# Mutating a nanobody against structural protein P5

A helical tryptophan, with an arginine as its neighbour in the chain, is the most distinctive residue of this site on structural protein P5. The rest of the site is a mixture of helices and loops that carry both positive and negative charges.

Target sequence: MDRMPRGIRNNNPGNIRHGEDWKGLAEDQPDDAFCTFVDPQYGIRAMGRVLLNYQRRHGINTVEGIVNRWAPPVENDTGAYVAHVAQRLGVNAEEPIVVTEHLEDLVTALIVHENGVNPYDVEVIMEGCQMARV

Starting nanobody: QVKLEESGGGLVQAGRSLRLSCAASEHLSGFYAMGWFRQAPGKERESVAVIFLGSGGTSYADSVKGRFTISRDNAKKTLYLQMNSLKPEDTAVYYCAADRPRGPDYDSWGQGTQVTVSS

A model of the two together, with the target as the first chain:
Amino acid sequence: MDRMPRGIRNNNPGNIRHGEDWKGLAEDQPDDAFCTFVDPQYGIRAMGRVLLNYQRRHGINTVEGIVNRWAPPVENDTGAYVAHVAQRLGVNAEEPIVVTEHLEDLVTALIVHENGVNPYDVEVIMEGCQMARV
Amino acid sequence: QVKLEESGGGLVQAGRSLRLSCAASEHLSGFYAMGWFRQAPGKERESVAVIFLGSGGTSYADSVKGRFTISRDNAKKTLYLQMNSLKPEDTAVYYCAADRPRGPDYDSWGQGTQVTVSS
Repeated sequence: MDRMPRGIRNNNPGNIRHGEDWKGLAEDQPDDAFCTFVDPQYGIRAMGRVLLNYQRRHGINTVEGIVNRWAPPVENDTGAYVAHVAQRLGVNAEEPIVVTEHLEDLVTALIVHENGVNPYDVEVIMEGCQMARV
Repeated sequence: QVKLEESGGGLVQAGRSLRLSCAASEHLSGFYAMGWFRQAPGKERESVAVIFLGSGGTSYADSVKGRFTISRDNAKKTLYLQMNSLKPEDTAVYYCAADRPRGPDYDSWGQGTQVTVSS
């Protein structure tokens, strides 16, 4: 069994799929399904861009809505996922939020849920999220 | 990459029906949404029908509500569009598209199938 989660190995802790020309994509792409980034800040930036676009482009601004799009219930225990993220943010799952104000907490919660661990210092998370905001 | 292949198009008289099929190379349960889109000559591509694969919820363009029905068969990895009471205004190339989690919006498209409705 691989000791390092796939997302951590790929510097792509959100497991962002191929199909977009993201900043910071590595020259080699060894994973057929998910992008590999040159360092974790770019993988975190990609997560932030996706989450911000949920609100900006699709009007999705609740933890419940965000998680249902990020990890649809067909193959996920999305209820537990929603509860975990809402608890971390300190909000009700159906409460409207401003995504950019919660971005670091959202990203961290998704990283923990997707990978079972957050191996990154807070500065790496903050840097990746700030890169997504600009 | 997901491959999508549409079939079932053709020439049909107004008032009649067609059923479009879209075969996917992957299980449908991994998608957030799938949909049918159409583009008439000289017009912008427009959304026709969308199904959200988790909830089973559907959405339709106003111009097709009550006439068209989107559905799926997970075992066959196939999306359907039942088109009833066809009108000449429904003439277009119809495309199937899929929206995967954590990827670009509707990042997989079929080649399209022509539907022509004559009076």

Every structure and effect on binding here comes from a prediction model, so each is a plausible estimate and none is a measurement. Residues are numbered sequentially along each chain, without an antibody numbering scheme.

The starting binder engages the target mainly through its CDR3 loop, with help from CDR1. Each trial mutates the parent sequence, meaning the best design so far, and is compared with it.

## 1. Positions 100 and 105

CDR3 receives leucine in place of Arg100 and asparagine in place of Asp105. Arg100 lies against the target's like-charged Arg17, while Asp105 forms a hydrogen bond with target His58 and a salt bridge with Arg69.

Predicted binding is reduced, and the pair is dropped. The variant has no reliable placement on the target. Losing the salt bridge could be responsible, but the two mutations cannot be separated.

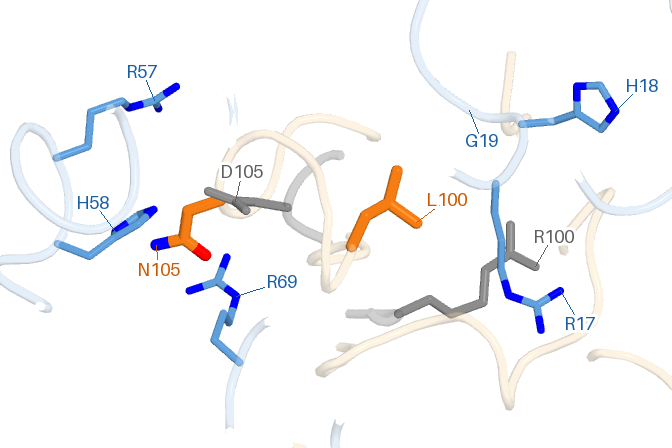
Leucine in place of Arg100 and asparagine in place of Asp105, with old side chains gray, new ones orange, and target residues, including Arg17, His58 and Arg69, blue. Only one of the repeated predictions is pictured each time, with dashes for its possible hydrogen bonds; the text follows the consensus of the predictions, so the two can differ.

## 2. Positions 102 and 105

Lysine in place of Arg102 now accompanies asparagine in place of Asp105, the partner of target His58 and Arg69. Arg102 hydrogen-bonds to the target backbone at Gly14, Asn15, Arg17 and Trp70, and rests against Ile16 and Trp70.

This combination is predicted to weaken binding. No dependable complex emerges, and either mutation might disturb the polar contacts that hold CDR3.

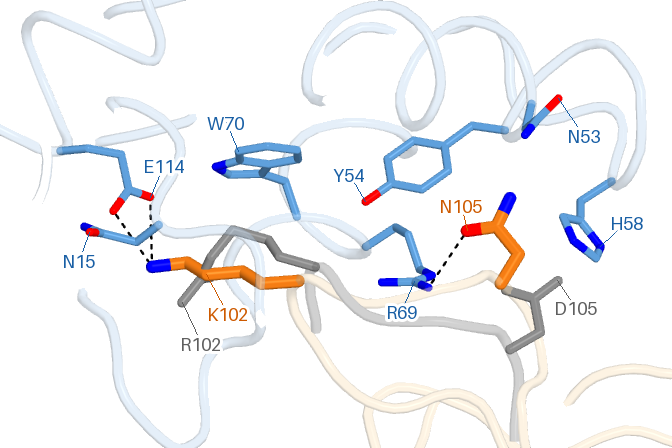
Lysine in place of Arg102 and asparagine in place of Asp105, near target His58, Arg69, Trp70 and Glu114.

## 3. Position 29

CDR1 takes aspartate in place of Ser29, which touches target Val74 and hydrogen-bonds to Glu75.

Predicted binding is essentially unchanged, and the parent sequence stays. The aspartate only grazes target Pro72, suggesting that the serine's contacts contribute little at this stage.

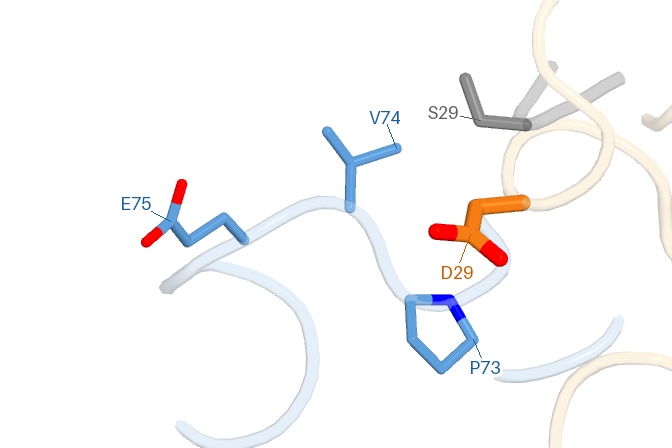
Aspartate in place of Ser29, beside target Pro73, Val74 and Glu75.

## 4. Positions 54 and 102

This trial combines phenylalanine in place of Gly54 with asparagine in place of Arg102. The glycine, in CDR2, brushes target Pro73 and Val74, while the arginine bonds to several target backbone groups.

The variant is expected to be a weaker binder, and its position on the target is uncertain. Asparagine is probably too short to replace arginine, although the added bulk in CDR2 may also matter.

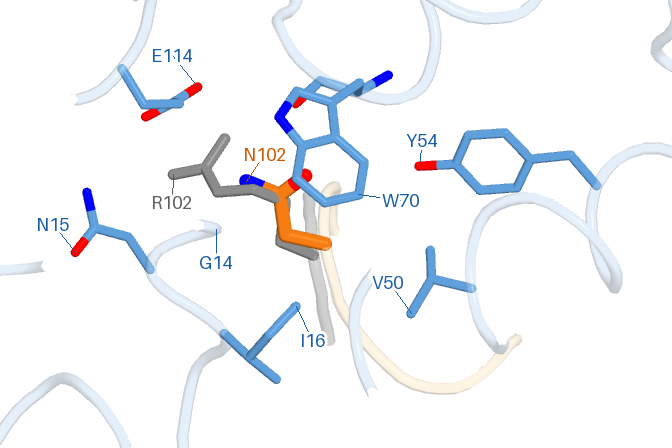
Asparagine in place of Arg102, among target Gly14, Asn15, Trp70 and Glu114.

## 5. Position 32

Phenylalanine in place of Tyr32 removes the hydroxyl from a CDR1 ring that lies against target Arg69 and Pro72.

The mutation is predicted to be deleterious, and no clear binding mode remains. The hydroxyl may suit these polar surroundings, but the tyrosine's contacts do not explain the loss.

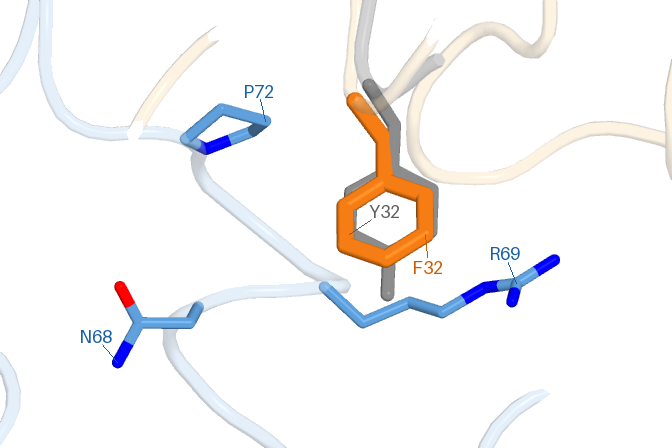
Phenylalanine in place of Tyr32, next to target Asn68, Arg69 and Pro72.

## 6. Positions 53 and 104

The binder receives isoleucine in place of Leu53 and leucine in place of Pro104. Leu53, in CDR2, scarcely reaches target Val74, while Pro104, in CDR3, rests on target Gly19 and Glu20.

Predicted binding is improved, and both mutations enter the parent sequence. The binder shifts, with Leu104 nestling among target Glu20, Trp22, Arg49, Val50 and Asn53, and Ile53 making no consistent contact. Burial of the leucine is the likeliest benefit, though neither mutation is tested alone.

The shift brings binder Asp107 near the like-charged target Glu20. It also costs the binder Ser29's contact with target Val74, Pro101's hydrogen bond to target Arg17, and Arg102's bond to target Asn15.

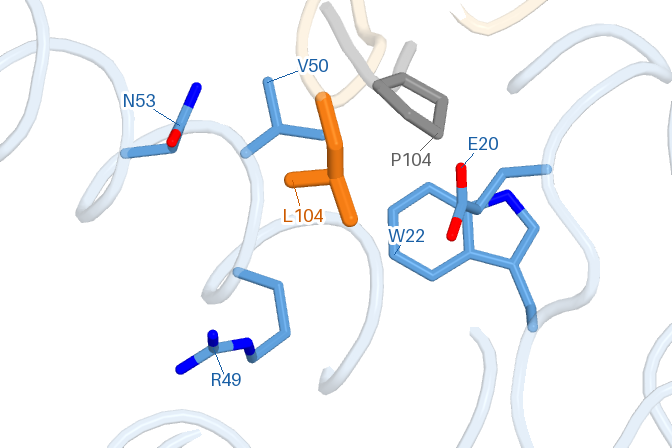
Leucine in place of Pro104, with the old binder laid onto the new pose, among target Glu20, Trp22, Arg49, Val50 and Asn53.

## 7. Position 105

Next comes leucine in place of Asp105, which now hydrogen-bonds to target Asn53 and His58 and pairs with Arg69.

This is predicted to weaken binding. Leucine still touches target His58, and binder Tyr32 gains contact with target Pro72, but packing apparently cannot compensate for the carboxylate's polar bonds.

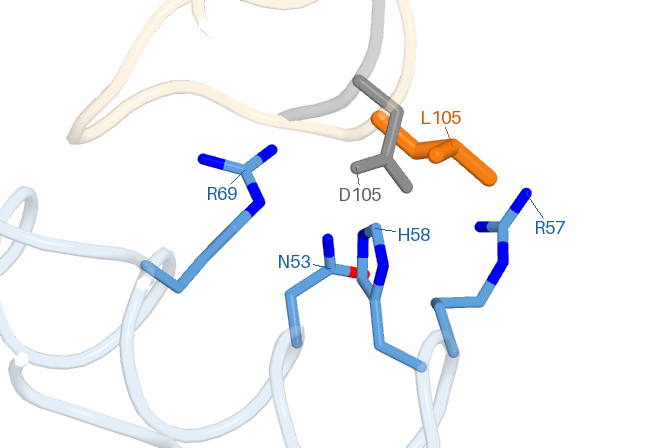
Leucine in place of Asp105, facing target Asn53, Arg57, His58 and Arg69.

## 8. Position 102

Glutamate in place of Arg102 reverses a charge. In the parent sequence, the arginine lies against target Trp70, bonds to the backbone of Gly14 and Trp70, and forms a salt bridge with Glu114.

Predicted binding is sharply reduced, with no convincing placement of the binder. Glutamate cannot donate hydrogen bonds to backbone carbonyls, and it probably repels target Glu114.

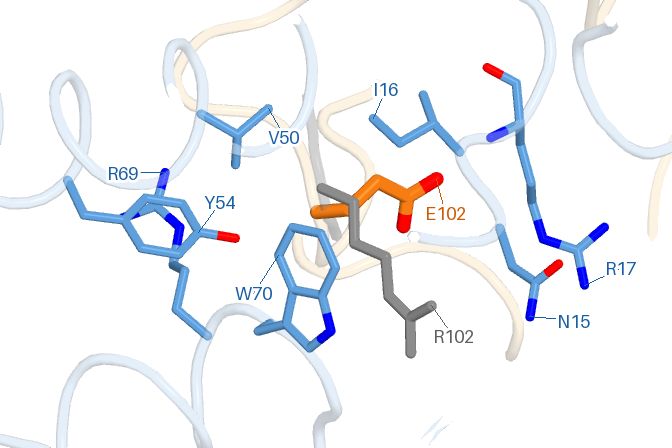
Glutamate in place of Arg102, laid onto the earlier design's pose, near target Asn15, Tyr54 and Trp70.

## 9. Position 102

Proline in place of Arg102 puts a compact ring where the long side chain reaches target Gly14, Trp70 and Glu114.

A much weaker binder is expected, and the complex cannot be modelled with confidence. Proline lacks arginine's reach, charge and hydrogen-bond donors, and it may also distort CDR3.

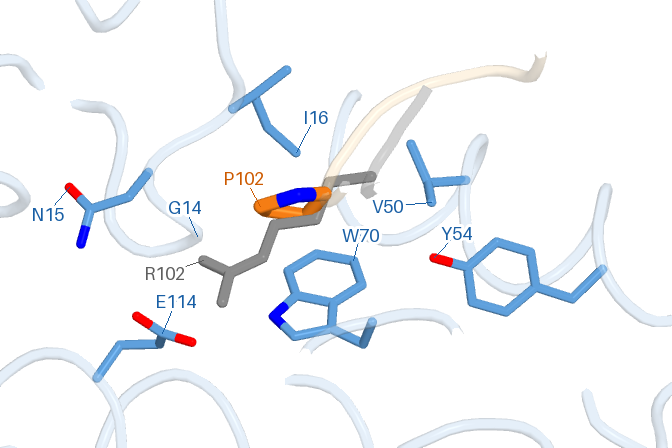
Proline in place of Arg102, with target Gly14, Trp70 and Glu114.

## 10. Position 100

The mutation is phenylalanine in place of Arg100, which presses against target Arg17 despite their shared positive charge.

It is predicted to strengthen binding and is carried forward. Phe100 keeps the contact, probably relieving repulsion while offering the target arginine an aromatic face. Leucine also removes this charge in trial 1, but the accompanying mutation at position 105 obscures its effect.

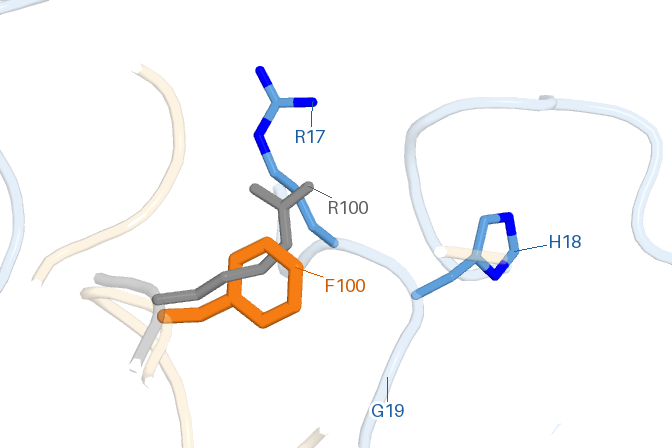
Phenylalanine in place of Arg100, beside target Arg17, His18 and Gly19.

## 11. Position 32

Methionine in place of Tyr32 substitutes a flexible chain for the ring resting on target Arg69.

Predicted binding is reduced, although methionine touches the same residue. Since phenylalanine is also disfavored, the position may prefer ring and hydroxyl together, but the contacts do not show why.

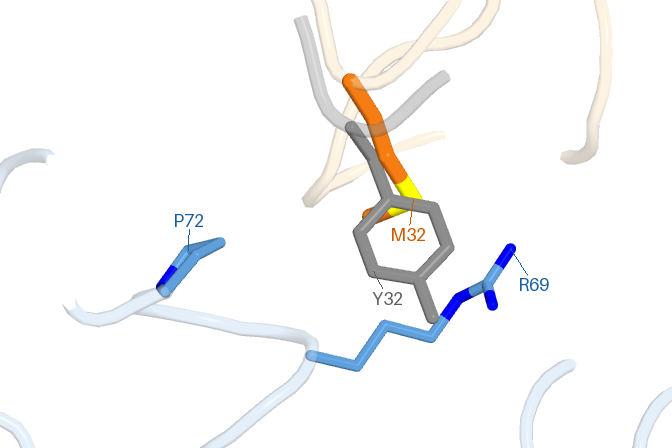
Methionine in place of Tyr32, near target Arg69 and Pro72.

## 12. Positions 29 and 105

Arginine in place of Ser29 is paired with glutamate in place of Asp105. The serine hydrogen-bonds to target Glu75. The aspartate bonds to target Asn53 and His58 and, in this parent sequence, forms salt bridges with both Arg57 and Arg69.

Together the mutations are predicted to be deleterious. Arg29 touches target Val74 and Glu105 touches His58, but their predecessors' polar bonds are gone, even as the backbone of binder Leu104 gains one to target Asn53. Glutamate may be too long for this spot, though Arg29 could share the blame.

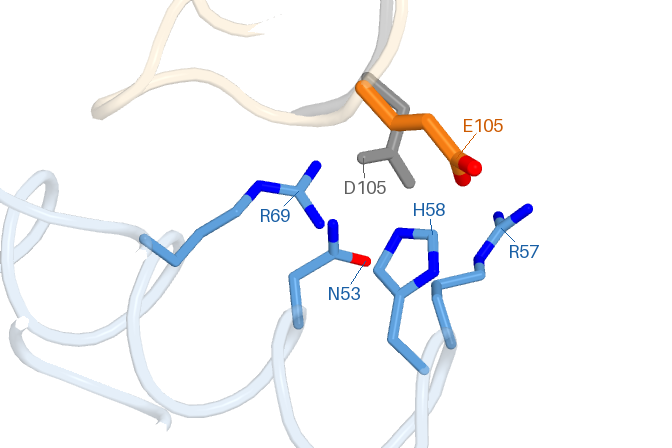
Glutamate in place of Asp105, among target Asn53, Arg57, His58 and Arg69.

## 13. Position 102

Lysine in place of Arg102 is now tried alone, preserving the charge of the residue that engages target Gly14, Trp70 and Glu114.

The variant is expected to be a weaker binder. Lysine retains the bond to Gly14, the packing against Trp70 and the salt bridge, and binder Gln1 gains contact with target His18. However, the hydrogen bond to the Trp70 backbone disappears. Arginine's broad guanidinium group probably spans acceptors that a single amine cannot.

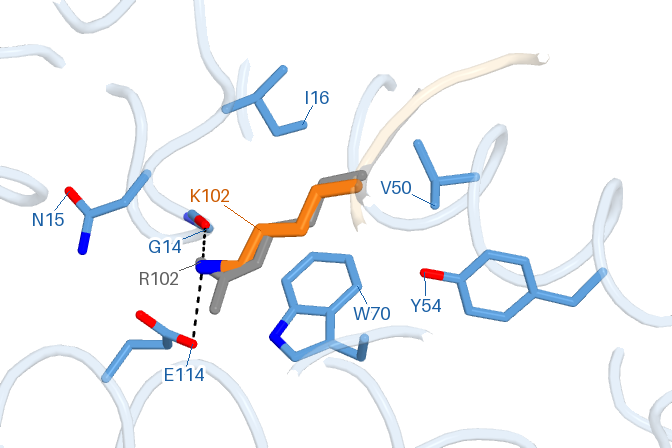
Lysine in place of Arg102, surrounded by target Gly14, Tyr54, Trp70 and Glu114.

## 14. Position 101

CDR3 takes asparagine in place of Pro101, which sits against target Pro72 and hydrogen-bonds through its backbone to target Tyr54.

This is predicted to weaken binding greatly, and the binder finds no well-defined position. Proline's rigidity may shape the loop so that the neighbouring Arg102 can reach its partners.

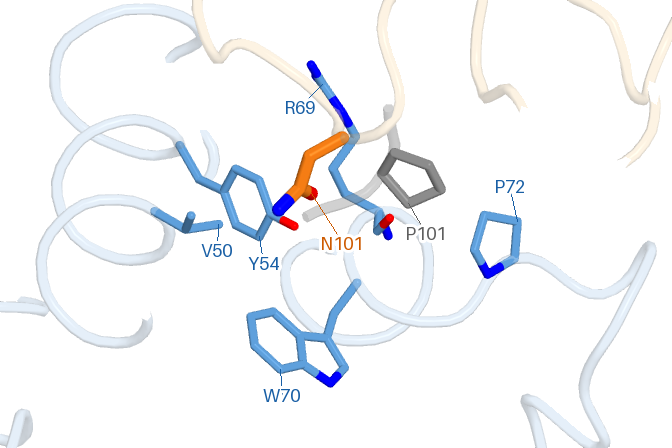
Asparagine in place of Pro101, laid onto the earlier design's pose, near target Tyr54, Trp70 and Pro72.

## 15. Position 104

Threonine in place of Leu104 puts a smaller, polar side chain where leucine contacts target Glu20, Trp22, Arg49, Val50 and Asn53.

Predicted binding is reduced. Threonine gains hydrogen bonds to target Glu20 and still touches Trp22, but no longer reaches the helical residues. Binder Asp105 also loses its bond to target Asn53 and its packing against His58. Filling this hollow with a nonpolar group seems to matter more than adding hydrogen bonds.

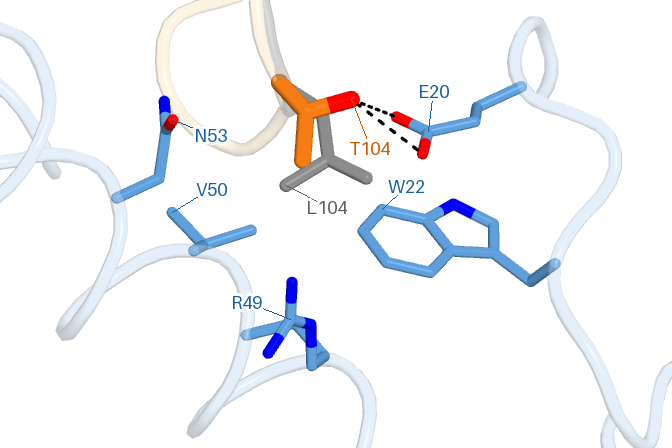
Threonine in place of Leu104, with target Glu20, Trp22, Arg49, Val50 and Asn53.

## 16. Position 106

Tryptophan in place of Tyr106 enlarges a CDR3 residue that has no persistent contact with the target.

The mutation is predicted to be beneficial and joins the parent sequence. Tryptophan makes no lasting contact either, so the interface offers no explanation. It may support the loop's shape from within the binder.

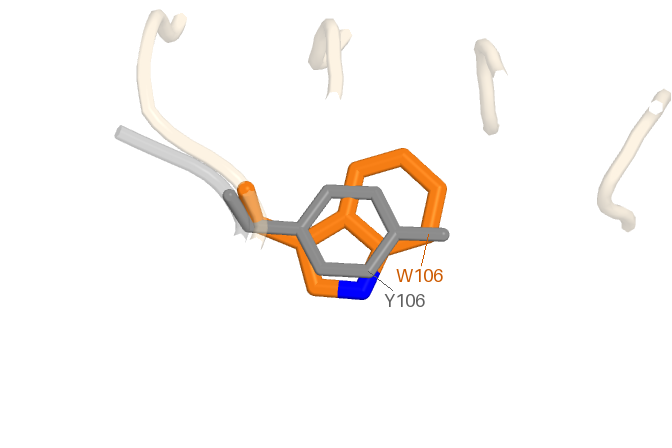
Tryptophan in place of Tyr106, with no target residue close enough to be drawn.

## 17. Positions 30 and 107

The binder receives serine in place of Gly30 and isoleucine in place of Asp107. Gly30, in CDR1, just skims target Glu75, while Asp107, in CDR3, sits near the like-charged target Glu20.

The pair is predicted to weaken binding and is set aside. Ser30 makes only glancing contact with target Arg17 and Glu75, and Ile107 settles against Gly19 and Glu20. This trial alone cannot assign the loss to either mutation.

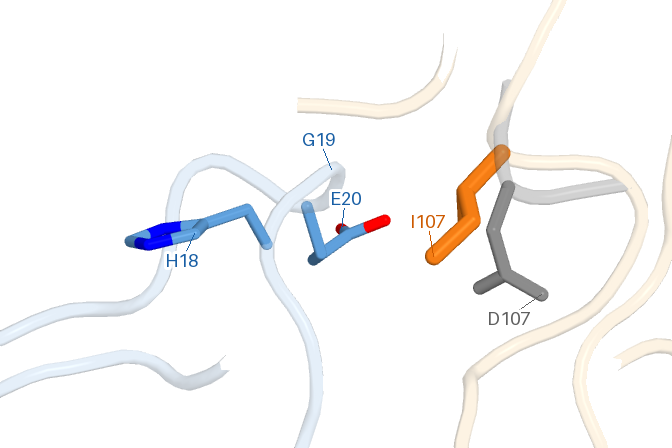
Isoleucine in place of Asp107, beside target His18, Gly19 and Glu20.

## 18. Position 107

On its own, isoleucine in place of Asp107 removes the negative charge near target Glu20.

Predicted binding is again reduced, so this mutation is unfavorable even without Ser30. Isoleucine lies against target Gly19 and Glu20, an apparent gain that leaves the outcome unexplained. Aspartate may help to maintain the conformation of CDR3.

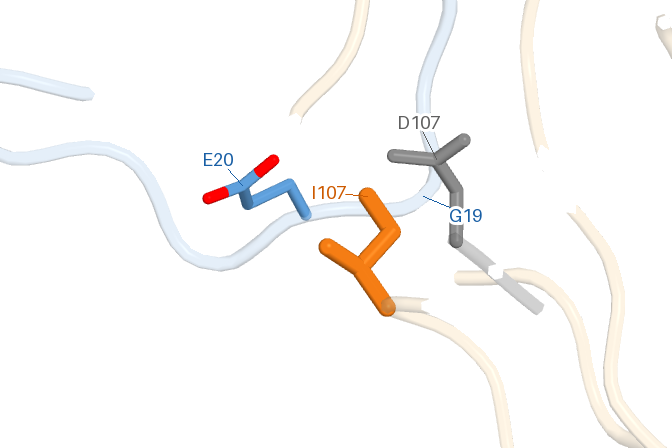
Isoleucine in place of Asp107, next to target Gly19 and Glu20.

## The resulting design

The best design, from trial 16, carries isoleucine in place of Leu53, phenylalanine in place of Arg100, leucine in place of Pro104 and tryptophan in place of Tyr106. It is expected to be a much stronger binder than the starting nanobody, and its interface is predicted with moderate confidence.

Final sequence: QVKLEESGGGLVQAGRSLRLSCAASEHLSGFYAMGWFRQAPGKERESVAVIFIGSGGTSYADSVKGRFTISRDNAKKTLYLQMNSLKPEDTAVYYCAADFPRGLDWDSWGQGTQVTVSS

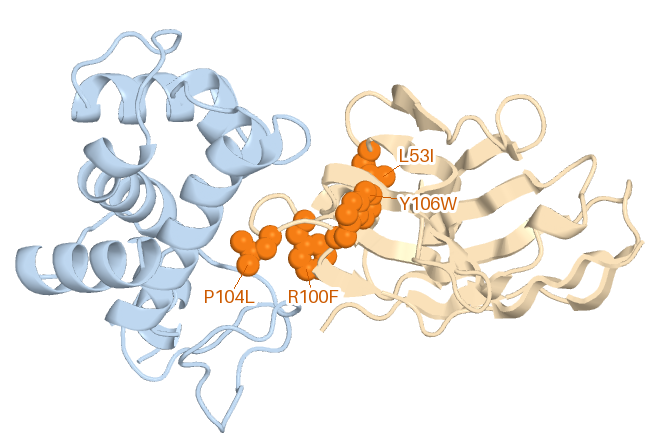
The whole final complex, with the target pale blue, the binder pale orange and the side chains that differ from the start as orange spheres.

## What this target wants from a binder

The predictions favor an interface carried by CDR3. At its centre are a rigid proline at binder position 101 and an arginine at 102, which reaches target Glu114 and the backbone of Gly14 and Trp70. Position 100 suits an uncharged aromatic ring against target Arg17, and 104 suits a leucine beside target Trp22 and Val50. At 105, the short carboxylate of aspartate links target Asn53, His58 and Arg69.

Around this core, binder Tyr32 and Asp99 also engage target Arg69, and binder Glu26 pairs with target Arg17. Tryptophan at 106 and aspartate at 107 are favored for reasons the contacts do not reveal.

The predictions argue most strongly against glutamate or proline at 102 and asparagine at 101. They also disfavor a small polar residue at 104, aliphatic replacements at 105 or 107, and even conservative mutations such as lysine at 102 or phenylalanine at 32.